A tryptophan, its broad ring system carried on a helix, is the landmark of this site on a bacterial 7-carboxy-7-deazaguanine synthase. The site also takes in other helical residues and a largely hydrophobic strand. The binder is a nanobody (VHH), and both chains are numbered sequentially, without an antibody numbering scheme. Every structure here, and every gain, loss or tie, is a computed estimate, not a measurement.

The target sequence is: MTEIKFILSSRPDYDWAKDVIEKYGLTGKIEVLMSAAFEALAPRDLAEWILADRLNVRVQLQLHKYIWSPDTRGV

The starting nanobody is: DVQLVESGGGSVQAGGSLRLSCAASGKTFIILGMGWFRQAPGKEREGVAAGYIGGGRTYYADSVKGRFTVSLDNAENTVYLQMNSLKPEDTALYYCAAFSRAGGGGLREELVHYWGQGTQVTVSS

Backbone model:
Amino acid sequence: MTEIKFILSSRPDYDWAKDVIEKYGLTGKIEVLMSAAFEALAPRDLAEWILADRLNVRVQLQLHKYIWSPDTRGV
Amino acid sequence: DVQLVESGGGSVQAGGSLRLSCAASGKTFIILGMGWFRQAPGKEREGVAAGYIGGGRTYYADSVKGRFTVSLDNAENTVYLQMNSLKPEDTALYYCAAFSRAGGGGLREELVHYWGQGTQVTVSS
């Protein structure tokens, strides 16, 4: 097992995940991923929480939306 | 590299009780939670109950709420399922599960990283 993942639906879910990460020192032991649960949490809200708390985790995004926005490259 | 060993299955009359246990062992691993799934003959496997570490939520299928209790011993990597007021409909192969993922409903097979071999529970009327 090379990673663990939190699929978050709400602020309380995020707070629990943050507490678990800190209590067990998970970022020093294994790759930690977070994603927003589909139709339950906006990915922007999750990203803002992570930035505000300076939490050292990776955020999973929908690559198709990122890749298929060519105006961000050419403008 | 992680082994899940179930115990406590068996046969019981309707209205009776059973207690399942499952211990996870192996070299260096991280589990966010543990739980139970079941599969009756001819049916899809369904989530029964799950508990998550660090004071995380417990989750139950609607069909077992009030009758089954899941508890997680984080220090021993062991999950228990106390099954009370058993019904013939509870007859199934019960699988222990260990989760490397957490959230999003809590009882979905996509959260599971390790599975046990299953232990049979049979409830006769």

In the starting model, the binder's CDR2 loop lies against target Asp13, Trp16, Val20 and Tyr24. CDR1 covers target Ile4, Phe6, Leu26, Lys29 and Ile30. CDR3 pairs its backbone with the target strand at Lys5 and Ile7, and also touches Met1 and Trp16.

What does I53V do, given that binder Ile53 rests on target Val20 and Tyr24 and hydrogen-bonds through its backbone to Trp16? The change is predicted to impair binding severely, and the variant has no reliable pose. Valine is only one carbon smaller, which suggests that this helical patch needs the full reach of isoleucine.

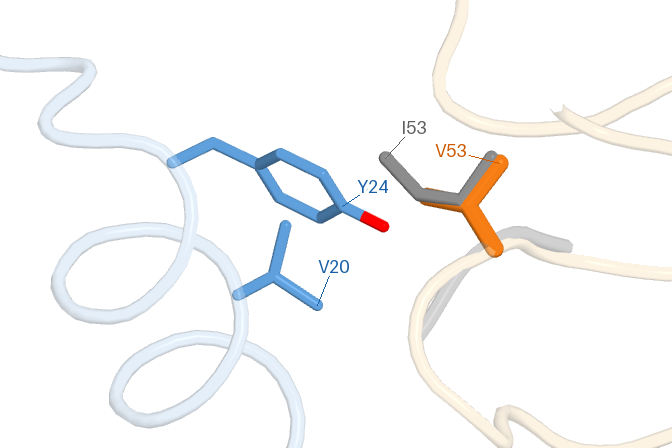
I53V beside target Val20 and Tyr24, with the old side chain in gray, the new one in orange and target residues in blue. These views use one predicted model apiece and draw its polar contacts as dashes; the description keeps to bonds found in a majority of the models.

Binder Phe99, in CDR3, has no lasting contact with the target, so how does F99Q fare? Predicted binding is greatly reduced, and the nanobody cannot be placed with confidence. Interface contacts do not explain this, though the ring may support the loop from within the binder.

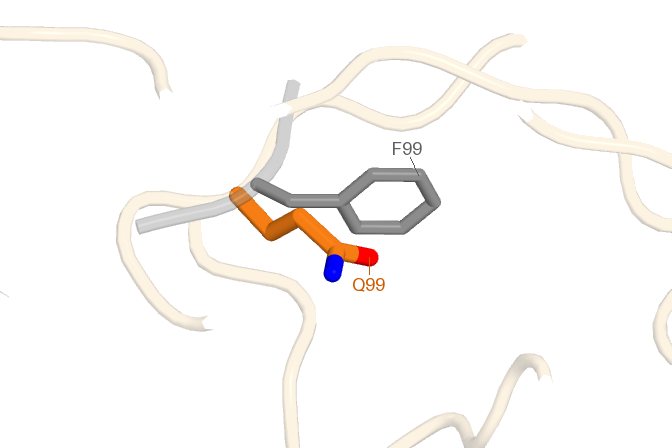
F99Q, with no target residue near enough to be drawn.

What about L111W, which puts a larger side chain where binder Leu111 only grazes target Ile7? Predicted binding is essentially unchanged, and the starting design stays. Trp111 does settle against Ile7, but an added contact need not bring a net gain.

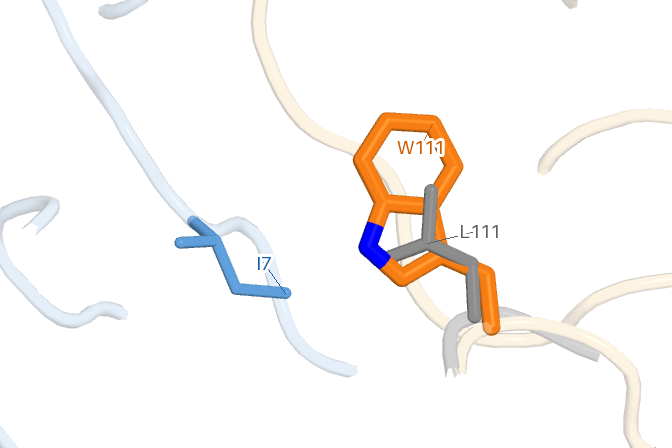
L111W next to target Ile7.

Binder Gly104, in CDR3, brushes target Ile7 and Ser9, so what follows when G104F gives it a ring? This variant comes out ahead in the prediction and becomes the best design so far. Phe104 lies against Ser9, probably covering surface that glycine leaves open, and it may also make the loop less flexible.

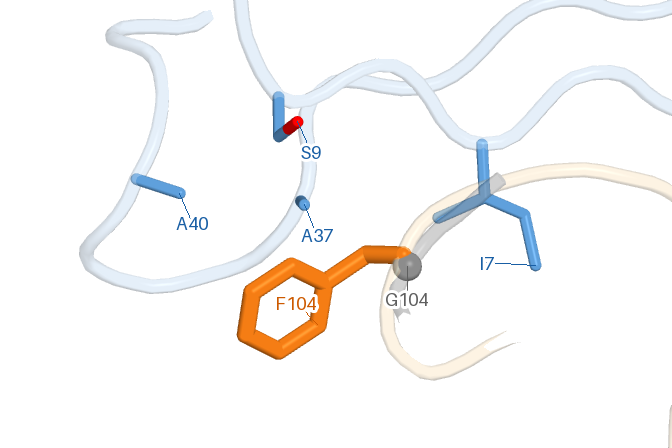
G104F among target Ile7, Ser9, Ala37 and Ala40.

With Phe104 carried forward, what does G103L do next door, where binder Gly103 has only a faint contact with target Ile7? It is strongly disfavored by the calculation. Leu103 meets Ile7, but the wider interface shifts. Binder Leu32 leaves target Ile4, and binder Ile53 and Ala102 lose their contacts with Trp16, while CDR2 finds other contacts with Trp16 and Tyr24. The leucine seems to fit only at a cost elsewhere.

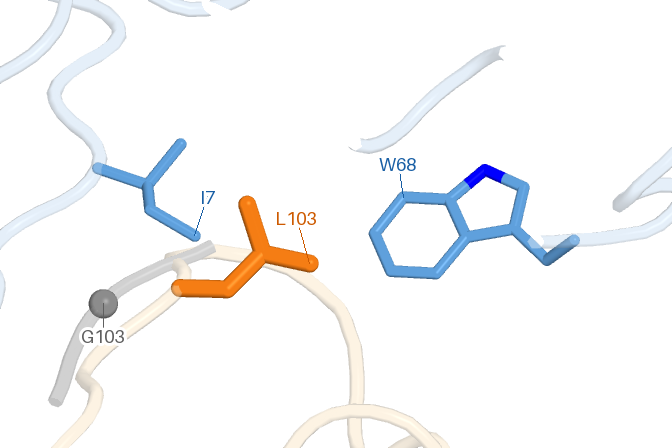
G103L with target Ile7 and Trp68.

How do L32V, Y52D and G103V fare together, when binder Leu32 sits on target Ile4 and Phe6, Tyr52 leans on Trp16, and Gly103 skims Ile7? The variant is predicted to bind far worse, with no dependable pose. Shortening one hydrophobic side chain, swapping a ring for a charge and replacing a flexible glycine could each contribute, and this variant cannot separate them.

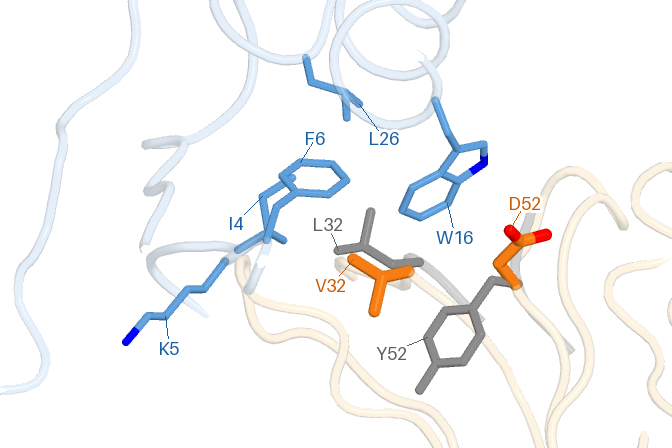
L32V and Y52D near target Ile4, Phe6 and Trp16, with the variant superimposed on the earlier design's pose.

Binder Ala102 touches target Trp16 and forms backbone hydrogen bonds with Lys5 and Ile7, so what comes of A102V? The prediction is about level, and the change is not kept. Val102 preserves those contacts, as suits a residue at home in strands. Elsewhere, gains and losses may cancel: binder Arg57, for example, gives up its salt bridge to target Asp13 and comes to rest on Trp16.

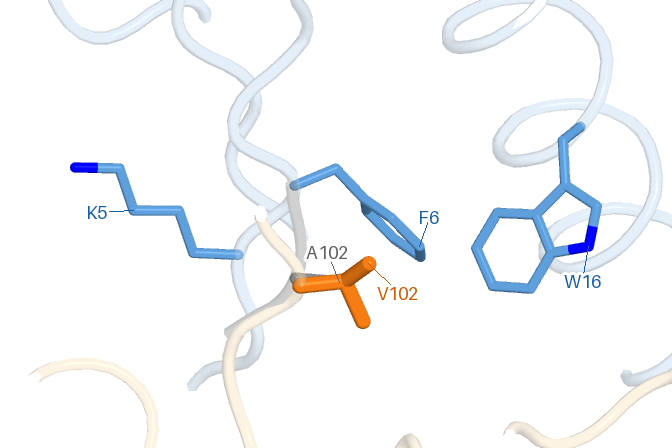
A102V with target Lys5, Phe6 and Trp16.

Binder Gly54 lightly touches target Trp16, Val20 and Tyr24, binder Ser100 contacts Met1 and pairs with the Lys5 backbone, and binder Gly103 grazes Ile7. What happens with G54A, S100D and G103R combined? The variant falls far behind in the prediction, and no trustworthy pose emerges. Crowding at the helix or new charges along the strand could be responsible, but no single change can be blamed.

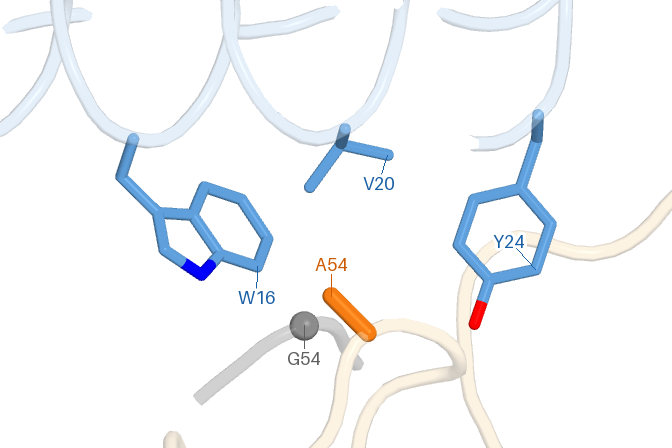
G54A beside target Trp16, Val20 and Tyr24.

What does Y114K do at the end of CDR3, where binder Tyr114 lies on target Met1 in the best design so far? It is predicted to improve binding, and it joins G104F in the design carried forward. Lys114 makes no persistent contact with the target, so the contacts do not account for the gain. A flexible, charged side chain may simply suit a position at the rim of the interface.

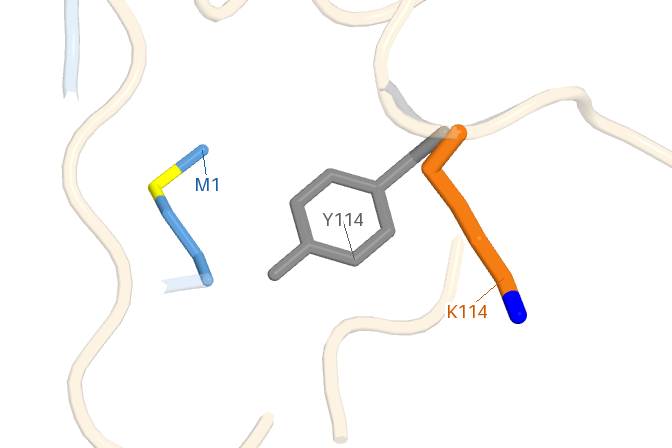
Y114K near target Met1.

Can arginine stand in for binder Tyr52, whose ring lies against target Trp16, in the variant Y52R? Predicted binding is sharply reduced, and the calculation settles on no convincing pose. Arginine can stack on tryptophan, but here its long, charged side chain apparently does not reproduce the tyrosine's fit.

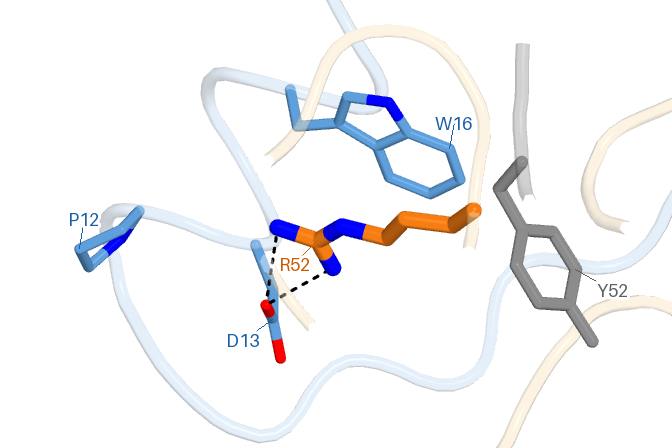
Y52R with target Pro12, Asp13 and Trp16.

How does L32W fare, enlarging the binder's CDR1 leucine that nestles against target Ile4 and Phe6? The calculation heavily disfavors it and gives no reliable placement. Tryptophan is hydrophobic too, so the likely trouble is its size and rigidity in a space that leucine already fills.

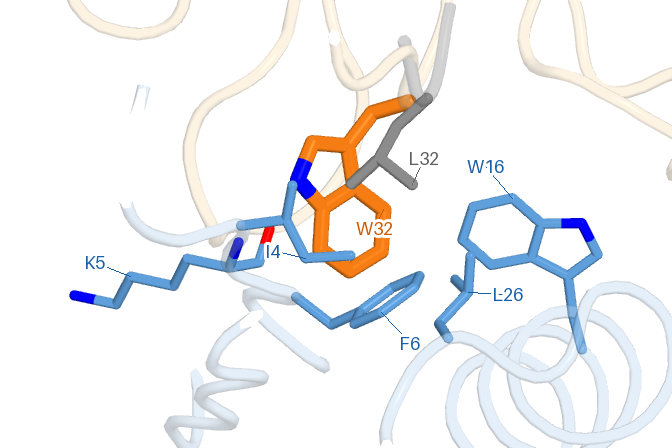
L32W near target Ile4, Phe6, Trp16 and Leu26, with the variant overlaid on the earlier design's pose.

What if Y52I replaces the binder tyrosine on target Trp16 with a branched hydrophobic side chain? This variant is predicted to bind much worse, and its pose is uncertain. Hydrophobic character alone seems insufficient, which points to the flat shape or the reach of the ring.

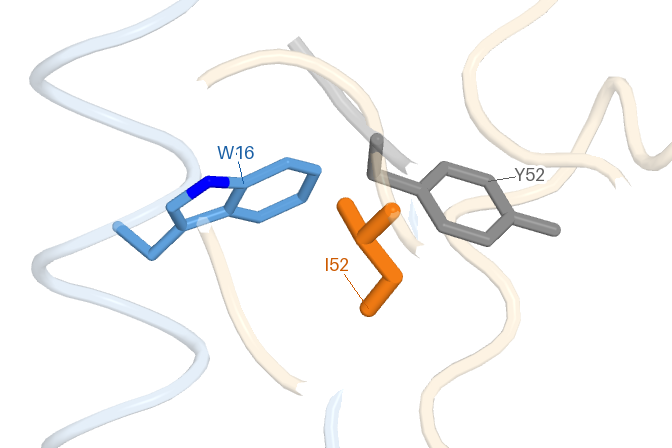
Y52I beside target Trp16.

Binder Gly56, in CDR2, is only just in touch with target Trp16, so what does G56N bring? Predicted binding stays about the same, and the change is left out. Asn56 has no stable target contact, although its neighbor Arg57 gains one with Trp16. The new side chain probably faces solvent.

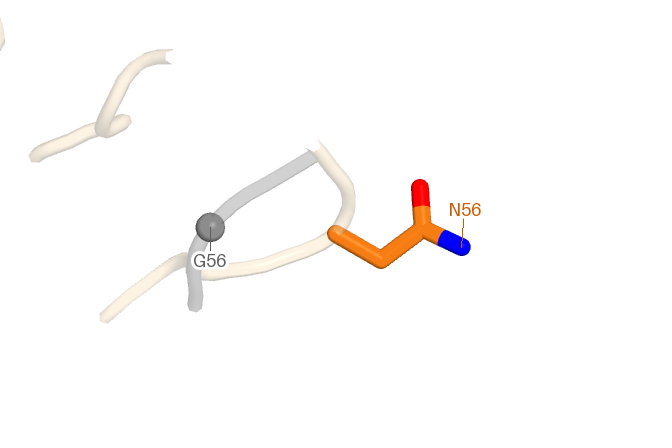
G56N, with the old binder overlaid on the new pose and no target residue close enough to draw.

And what of Y52G, which removes the binder side chain lying on target Trp16 altogether? Predicted binding drops steeply, with no credible pose. Since arginine, isoleucine and glycine all fall short as single changes, the simplest inference is that the tyrosine itself supplies something important, most likely aromatic packing.

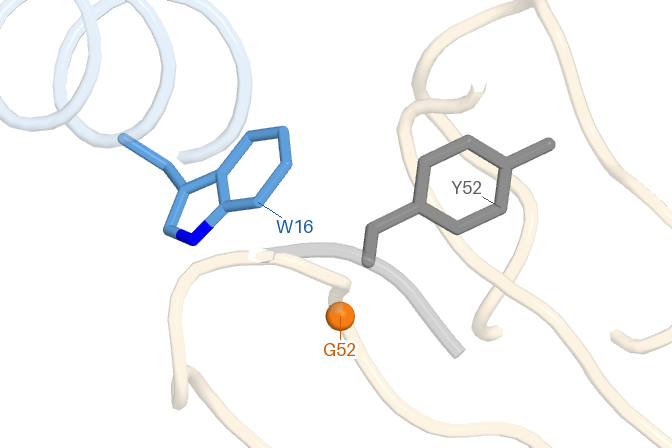
Y52G next to target Trp16.

In the best design so far, binder Ala102 pairs with target Lys5 and Ile7 and touches Trp16, and binder Gly103 brushes Ile7. Binder Phe104 bonds backbone to backbone with Ile7 while resting on Ser9 and Ala37. What do A102V, G103E and F104L do together? The combination is favored by the calculation, and all three changes are carried forward.

Val102 keeps the alanine's contacts, Glu103 lies along target Ile7, and Leu104 reaches target Asp13 and Trp16. Binder Arg57 also gains contact with Trp16, while binder Ile53 loses its hydrogen bond to that residue and binder Ile30 loses a contact with target Ile4. Fuller burial of the tryptophan is a plausible reason for the gain. A102V alone is neutral in an earlier design, and the other two changes are not tested singly, so the credit belongs to the set.

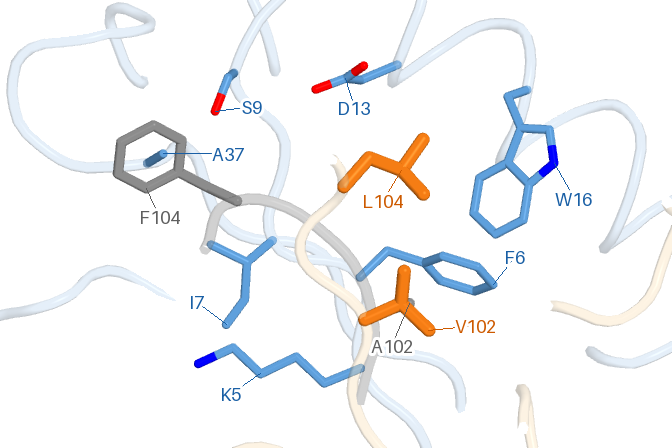
A102V and F104L among target Lys5, Ile7, Ser9, Asp13, Trp16 and Ala37.

Does it matter if L111I moves the branch point of binder Leu111, which scarcely reaches target Ile7? The change is predicted to impair binding greatly. Ile111 holds no steady contact with the target, and binder Ile30 regains target Ile4, which hardly explains so large a loss. Since tryptophan is tolerated here in the starting design, branching right beside the backbone may be what disturbs CDR3.

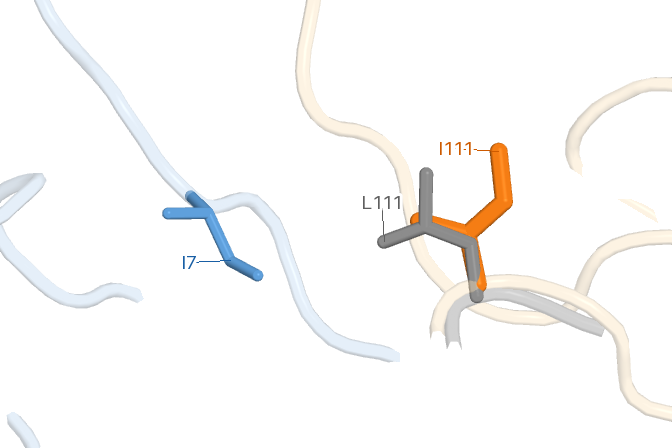
L111I near target Ile7.

What does the same swap do in CDR1, as L32I, where binder Leu32 spans target Ile4 and Phe6? The variant comes out behind in the prediction and is not kept. Ile32 holds Ile4 but loses Phe6, while binder Ile30 picks up Ile4. Taken with L32W, this suggests that leucine has the shape to reach both target residues without crowding them.

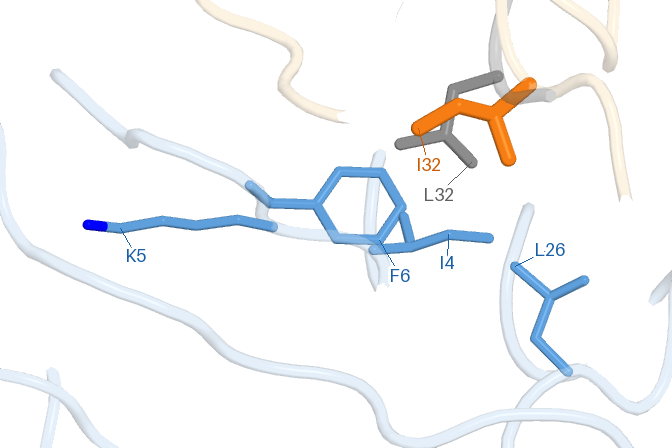
L32I with target Ile4, Lys5, Phe6 and Leu26.

How does E103D fare, shortening the binder glutamate that lies along target Ile7? Predicted binding is effectively unchanged, so Glu103 stays. Asp103 still contacts Ile7, and binder Arg57 adds a hydrogen bond to the backbone of target Pro12. Either acid seems to fit, perhaps because the position is partly exposed to water.

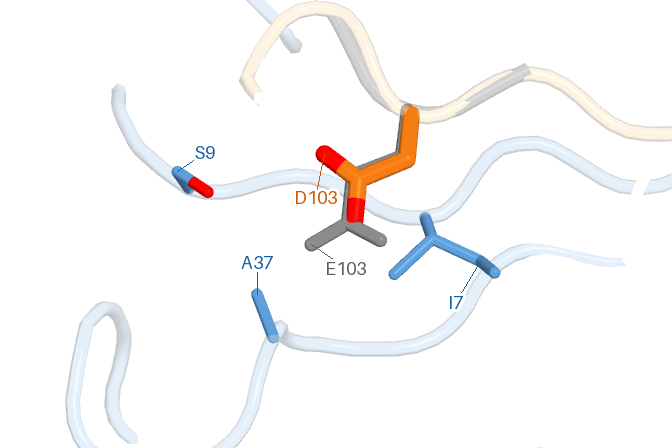
E103D with target Ile7, Ser9 and Ala37.

The best design overall carries A102V, G103E, G104L (by way of phenylalanine) and Y114K. It is predicted to bind far better than the starting nanobody, and its interface is modelled with confidence.

Its sequence is: DVQLVESGGGSVQAGGSLRLSCAASGKTFIILGMGWFRQAPGKEREGVAAGYIGGGRTYYADSVKGRFTVSLDNAENTVYLQMNSLKPEDTALYYCAAFSRVELGGLREELVHKWGQGTQVTVSS

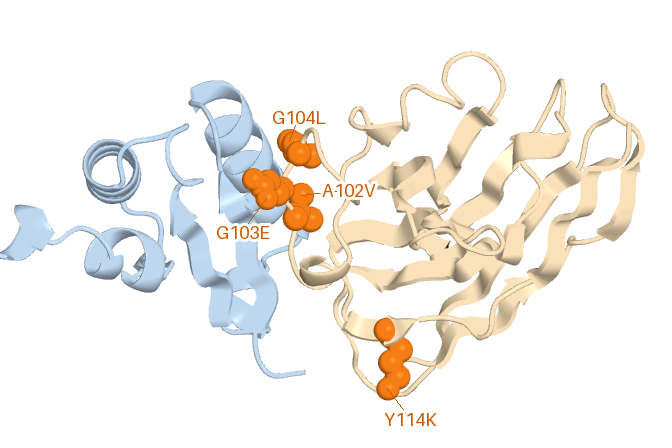
The whole final complex, with the target in pale blue, the binder in pale orange and the side chains that differ from the start as orange spheres.

The predictions favor a binder that surrounds target Trp16 while pairing with the nearby strand. Around the tryptophan, that means tyrosine at binder position 52, joined by Val102, Leu104 and Arg57, which also forms a salt bridge with target Asp13. Along the strand, binder positions 100 and 102 supply backbone hydrogen bonds, with either alanine or valine accepted at 102. With Val102 and Leu104 on either side, position 103 takes glutamate or aspartate against target Ile7.

The hydrophobic patches call for particular shapes: leucine at binder position 32 for target Ile4 and Phe6, and isoleucine at 53 for target Val20 and Tyr24. Away from the main contacts, the calculation prefers lysine to tyrosine at binder position 114, and accepts leucine or tryptophan at 111.

The predictions argue against removing the binder's ring at 52, shortening 53, enlarging or rebranching 32, and placing leucine at 103, at least between Ala102 and Phe104. They also disfavor glutamine at 99 and isoleucine at 111, so a binder residue that hardly meets the target should not be assumed free to change.